Target, a transposase from the Bacteroidota/Chlorobiota group: MAKVKRTWSIDEKVAILLDIEKIGIVEGCRKHGIYSTTYYDWLKKYRSEGESGLKPNYRKKTDKDMKKLQVENDRLKRLLAEKELELGIKDELLKKKMQQWKNAKQ

Starting nanobody, numbered sequentially along the chain: QVQLQESGGGLVQAGGSLKLSCTASGLISRLSAMGWFRQIARKKREFVASIRMISGTTNYLDSVKGRFIISRDDAKNTLYLQMNSLKPEDTAVYYCAAAEDGSGSFSPESYDYWGQGTQVTVSS

Co-folded model of the target and the binder:
């Protein structure tokens, strides 16, 4: 029968995938009023990312998204390195103060 | 578009165990079922076990129920067949199979992709 375009909930998509698994692609797509290409798209997303892949606004991260994450990762690494240096300097100062206290005690 | 490679076959004494593996590669995202078949001399390929990729539903040949366990590791794209309490009658070439439309999963005709097979020999 003719396919009707509409918004499907995650639960509806999972139920349709399970029914198609049981009754077959041709009969299942006909029964639920979807194209086989829609079924394959849902199956691919579900197999890759589970239910989260079936969200209405799902899309894979782009190269732009990956570059943005890499820039932020590099920034955080630099900040971590700066904090490690600061900690090292403070640790050395603390060690000097502790040695001074030991010397004054004698 | 899907390549299947079996491993784990060999010679084992009756009562022993073997674990078969089947690694799937290629366009595997469209698979809805995977299974194991075996071919005993002078017979057609016999269904052994299947698993459905979404529901996890398993099916077994009656004569292997309780002795064989089908399972899969999605991270490795690998199908397993744990064969316990092996009998000489289990001697066969075991084939891994996969289907995009697995609704007829007991029939070899329902499976689109096949491995080359691995020999399992059970000595008495």
């Amino acid at each position: 029968m003719a396919k009707v375009k509409r918004t499907w909930s995650i639960d509806e998509k999972v139920a349709i995938l399970l029914d198609i698994e049981k009754i077959g692609i041709v009969e299942g797509c006909r029964k639920h009023g979807i194209y086989s290409t829609t079924y394959y798209d849902w199956l691919k997303k579900y197999r890759s990312e589970g239910e989260s892949g079936l969200k209405p606004n799902y899309r894979k991260k782009t190269d732009k998204d990956m570059k943005k994450l890499q820039v932020e990762n590099d920034r955080l690494k630099r900040l971590l390195a700066e904090k490690e240096l600061e900690l090292g300097i403070k640790d050395e100062l603390l060690k000097k103060k502790m040695q001074q206290w030991k010397n004054a005690k004698q | 578009q899907v390549q299947l490679q079996e491993s784990g076959g060999g010679l084992v004494q009756a009562g022993g165990s073997l674990k078969l593996s089947c690694t799937a590669s290629g366009l595997i995202s469209r698979l809805s079922a995977m299974g194991w078949f075996r071919q005993i001399a002078r017979k057609k390929r016999e269904f052994v076990a299947s698993i459905r990729m979404i529901s996890g539903t398993t099916n077994y040949l009656d004569s292997v129920k309780g002795r064989f366990i089908i399972s899969r590791d999605d991270a490795k794209n690998t199908l397993y067949l744990q064969m316990n309490s092996l009998k000489p009658e289990d001697t066969a070439v075991y084939y891994c199979a996969a289907a995009e439309d697995g609704s007829g999963s007991f029939s070899p005709e329902s499976y689109d992709y096949w491995g080359q097979g691995t020999q399992v020999t059970v000595s008495s």

All structures described here, and every gain or loss in binding, are computed rather than measured.

## Round 1

S55V+D101S is predicted to be strongly deleterious. In the parent sequence, S55 (CDR2) hydrogen-bonds to target E21 through backbone and side chain, while D101 (CDR3) rests against target G24 and I25 and hydrogen-bonds to the I25 backbone. Valine lacks the hydroxyl and serine has less reach than aspartate, but the variant cannot be placed reliably, and either change could be responsible.

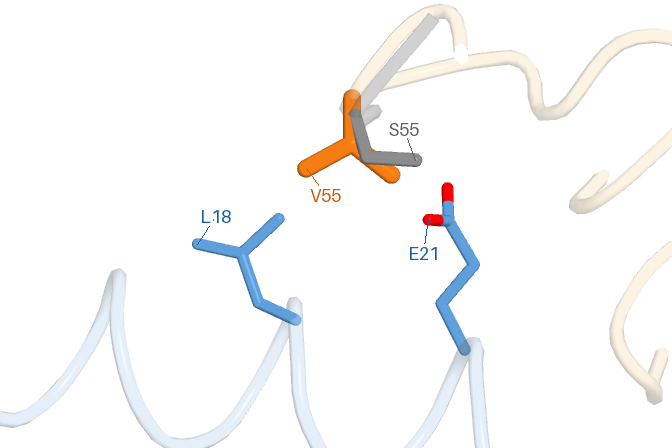
S55V overlaid on the parent pose near target L18 and E21, with the old side chain gray, the new one orange and target residues blue. The close-ups each come from a single predicted structure, whose polar contacts are dashed; the description keeps to bonds found in a majority of the models.

## Round 2

S32H is computed to be highly unfavorable. S32, in CDR1, only grazes target E21 and Y39. No dependable binding mode emerges with histidine, whose ring may be too bulky for this position.

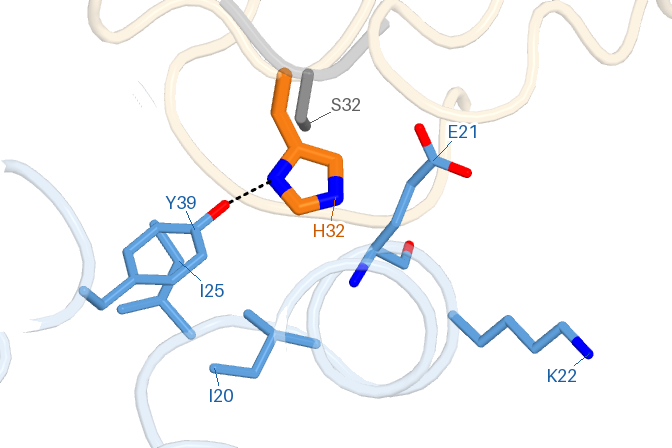
S32H with target I20, E21, K22, I25 and Y39.

## Round 3

The S29N+D101Q variant is predicted to bind much more weakly. S29, in CDR1, lies against target K44, and glutamine at 101 lengthens and neutralizes the side chain that meets the target I25 backbone. The new contacts are uncertain, and the two effects cannot be separated.

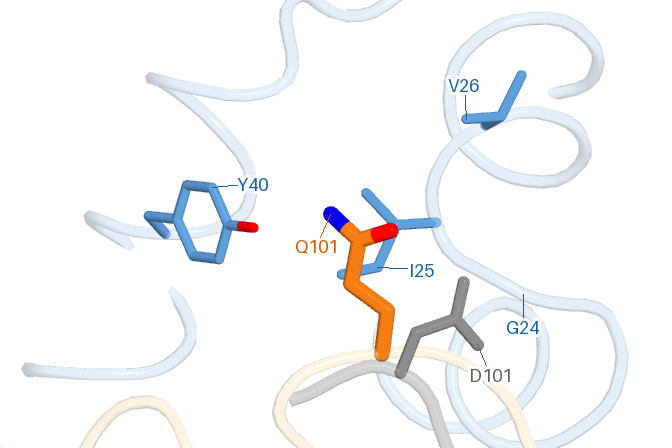
D101Q overlaid on the parent pose near target G24, I25, V26 and Y40.

## Round 4

S29R alone is predicted to bind far worse. It puts a long, positive side chain where serine touches target K44, with target R47 nearby. Repulsion is a plausible cause, although the model settles on no clear arrangement.

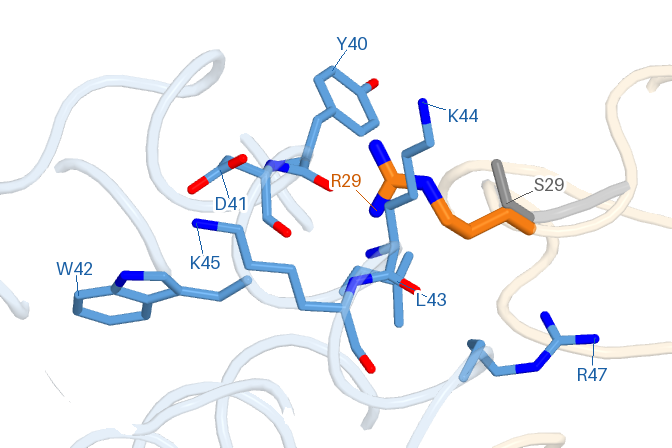
S29R overlaid on the parent pose near target Y40, K44, K45 and R47.

## Round 5

For I28T, the predicted effect is severely deleterious. I28, in CDR1, hydrogen-bonds to target R47 through its backbone, which threonine could also do, so this contact does not explain the loss of a credible pose. A larger, more hydrophobic side chain may help shape the loop.

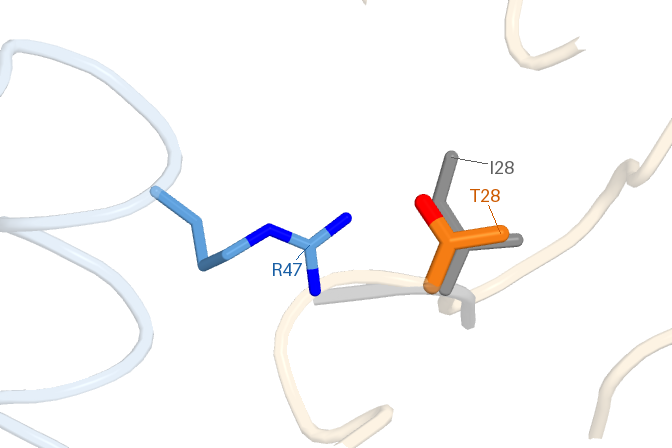
I28T overlaid on the parent pose near target R47.

## Round 6

R30Q is computed to be very unfavorable. R30, in CDR1, lies against target Y40, and arginine's flat, charged tip generally pairs well with aromatic rings. The shorter, neutral glutamine may be a poor substitute, though its placement remains unresolved.

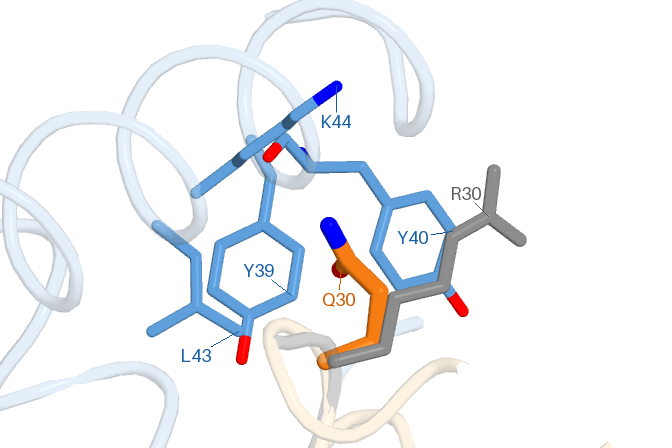
R30Q overlaid on the parent pose near target Y39, Y40, L43 and K44.

## Round 7

S29Y+S105K is predicted to be beneficial, and both changes enter the parent sequence. Y29 keeps the contact with target K44, adds packing against target R47 and hydrogen-bonds to it through the backbone. An uncharged ring suits the long aliphatic stems of these basic residues. A like-charge approach between framework R72 and target R47 also disappears in this model. CDR3 position 105 makes no lasting contact before or after, so tyrosine is the likelier contributor, but it is not tested alone.

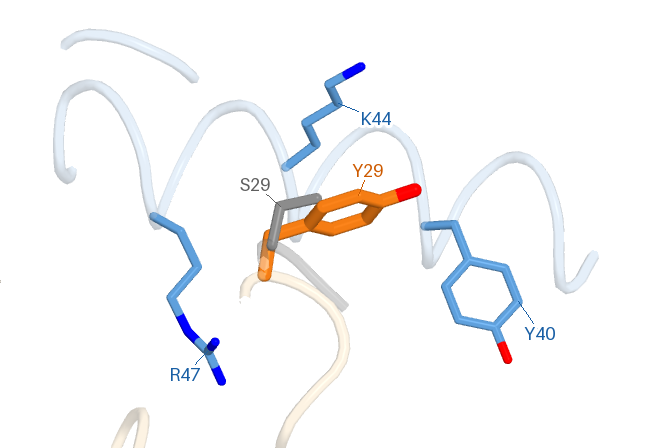
S29Y with target Y40, K44 and R47.

## Round 8

With G102V, the nanobody is predicted to bind more tightly, and the change is carried forward. G102, in CDR3, brushes target E21, whereas valine has no persistent contact in this model. Neighboring S103, however, gains a hydrogen bond to the target G24 backbone. Replacing flexible glycine may steady the loop.

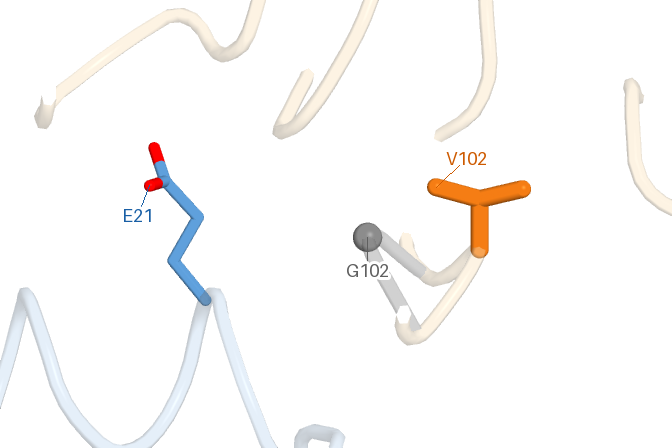
G102V with target E21.

## Round 9

S32H, now in the updated parent sequence, is predicted to be strongly deleterious. Serine makes only glancing contact with target E21, and histidine again leaves the binding mode undefined. The retained changes do not appear to make room for it.

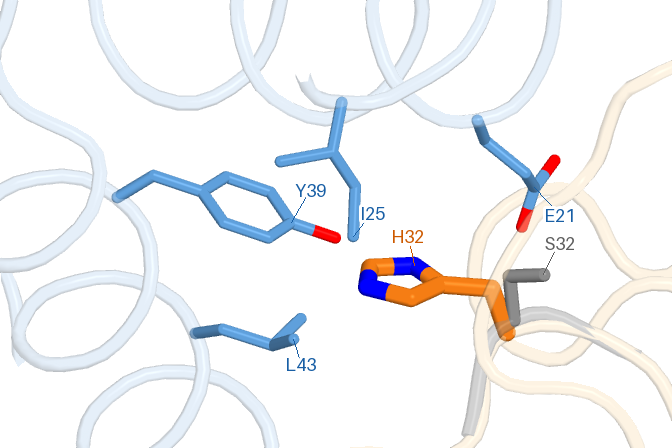
S32H overlaid on the parent pose near target E21, I25, Y39 and L43.

## Round 10

S32H+R52G is predicted to bind far more weakly. H32 now nestles against target I20, E21, I25 and Y39 and hydrogen-bonds to Y39. In exchange, CDR2 position 52 gives up most of its contact with target E21, D101 loses its packing against target I25, and S103 loses its bond to target G24. Removing arginine may make room for histidine, but the new contacts apparently do not offset the losses.

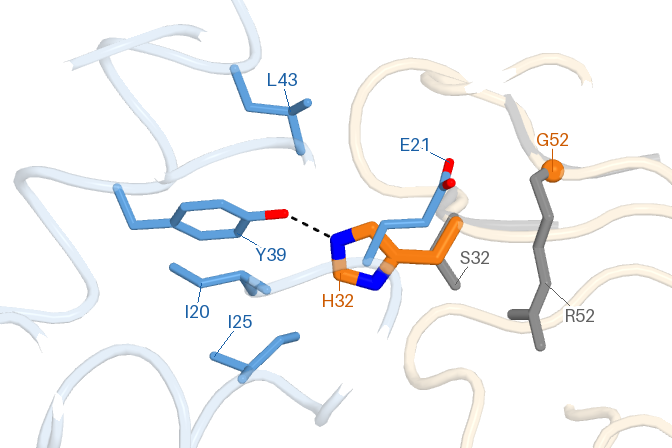
S32H+R52G with target I20, E21, I25, Y39 and L43.

## Round 11

Y29K+S55D is computed to be highly unfavorable. Lysine replaces the ring beside target K44 and R47 with a positive charge, and aspartate replaces the hydroxyl bonded to target E21 with a negative one. Either could cause repulsion, but the complex is too uncertain to tell.

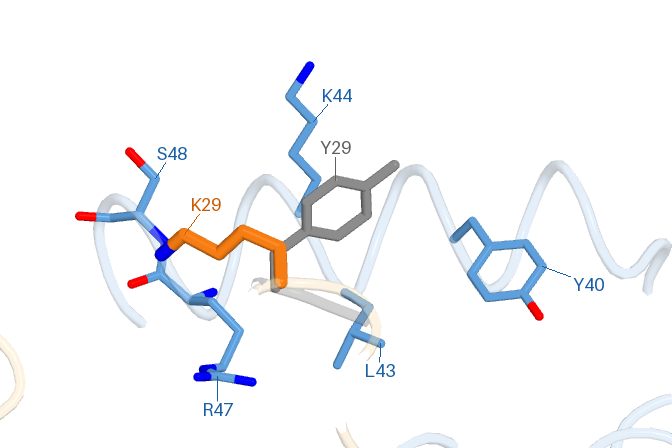
Y29K overlaid on the parent pose near target Y40, L43, K44 and R47.

## Round 12

The I28Y+S103P variant is predicted to bind better and becomes the parent sequence. Position 28 only skims target R47 before and after, and proline forfeits the S103 bond to target G24. The gains lie elsewhere: Y29 reaches target L43, and framework D74 forms a salt bridge with target R47. The changes may act through loop shape, and neither can be credited alone.

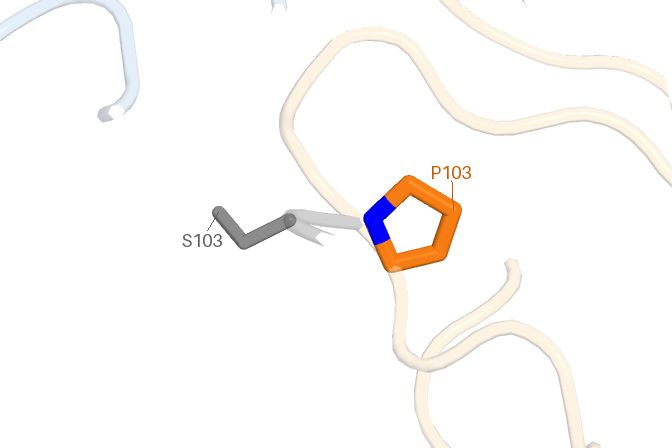
S103P, with the previous binder overlaid on the new pose and no target residue close enough to draw.

## Round 13

Y29S+D101S is predicted to be severely deleterious. S29 still touches target K44 and R47 but loses the L43 contact and its backbone bond to R47, which instead bonds to the backbone of binder Y28. S101 stays against target I25 but loses the hydrogen bond and the G24 contact. Both serines seem too short to replace what is removed.

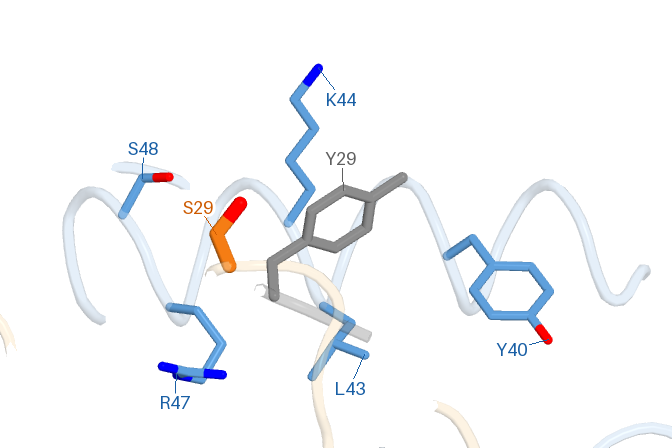
Y29S with target Y40, L43, K44, R47 and S48.

## Round 14

I54W is predicted to bind much worse. I54, in CDR2, sits among target L17, L18, E21, L43, Y46 and R47, with its backbone bonded to E21. Tryptophan yields no trustworthy pose, probably because it overfills this largely hydrophobic pocket.

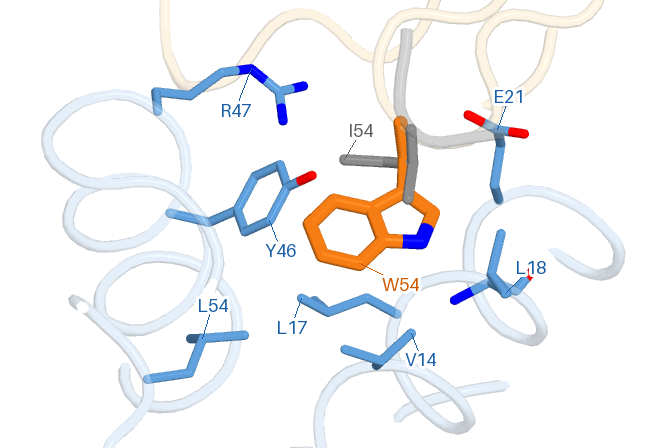
I54W with target L17, L18, E21, Y46 and R47.

## Round 15

Y29D+V102G is computed to be unfavorable. D29 retains the backbone bond to target R47 but loses the packing against L43, K44 and R47, and it forms no salt bridge despite its charge. V102, which in the current parent sequence lies against target E21 and K22, becomes a glycine that only grazes target E21 and G24. Lost packing at either position could explain the decline.

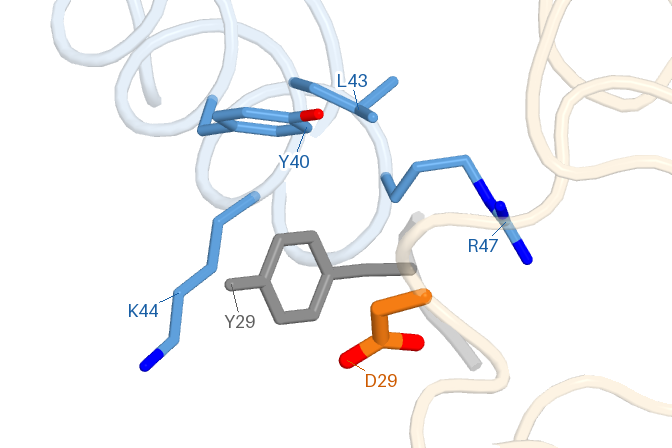
Y29D with target Y40, L43, K44 and R47.

## Round 16

Y28E+S55N is predicted to bind much more weakly. Glutamate replaces a ring that has little contact with target R47, and asparagine replaces the compact hydroxyl bonded to target E21. With no reliable model of the complex, altered loop shape and a poorer fit to E21 both remain possible.

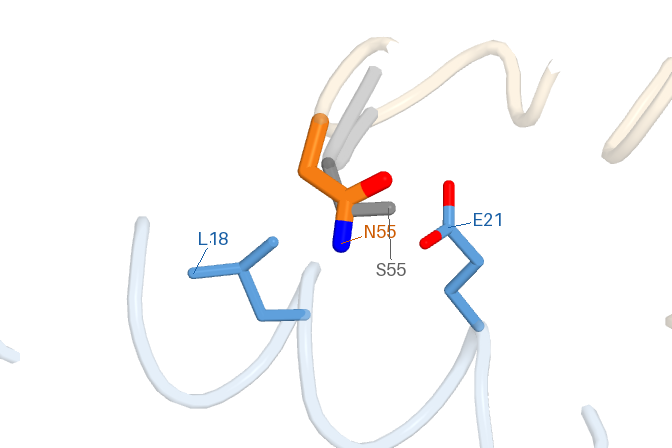
S55N overlaid on the parent pose near target L18 and E21.

## Final sequence

The best design, from round 12, carries I28Y+S29Y+G102V+S103P+S105K: QVQLQESGGGLVQAGGSLKLSCTASGLYYRLSAMGWFRQIARKKREFVASIRMISGTTNYLDSVKGRFIISRDDAKNTLYLQMNSLKPEDTAVYYCAAAEDVPGKFSPESYDYWGQGTQVTVSS

It is predicted to bind far better than the starting nanobody, with moderate confidence in the modelled interface.

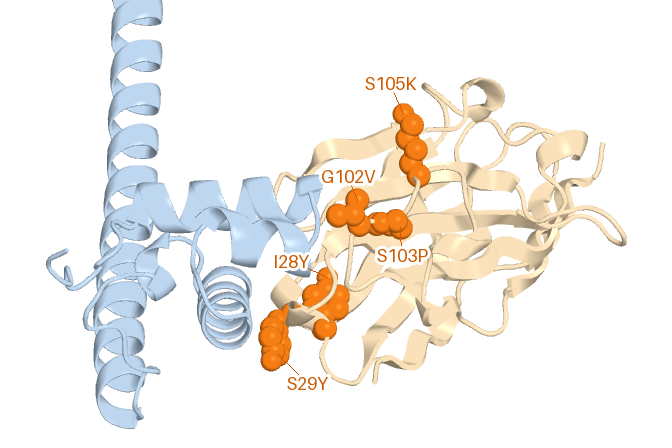
The final complex, with the target pale blue, the binder pale orange and the changed side chains as orange spheres.

The predictions favor a binder that fills the pocket between the target's helices with a medium-sized aliphatic residue, I54. Target E21 is held by the backbone of binder residues 53–55, a small hydroxyl at 55 and packing from R52. CDR1 offers an aromatic ring at 29 to target L43, K44 and R47, and an arginine at 30 to target Y40. Target R47 also bonds to the binder backbone at 29 and 31 and pairs with framework D74, although binder R72 is again nearby in the final model. In CDR3, aspartate at 101 meets the target I25 backbone, and valine is preferred to glycine at 102.

The predictions argue against tryptophan at 54, histidine at 32, glutamine at 30, threonine at 28 and positive charge at 29. Every variant that replaces R52, S55 or D101 also fares worse, but always alongside a second change, so the case for keeping each is less direct.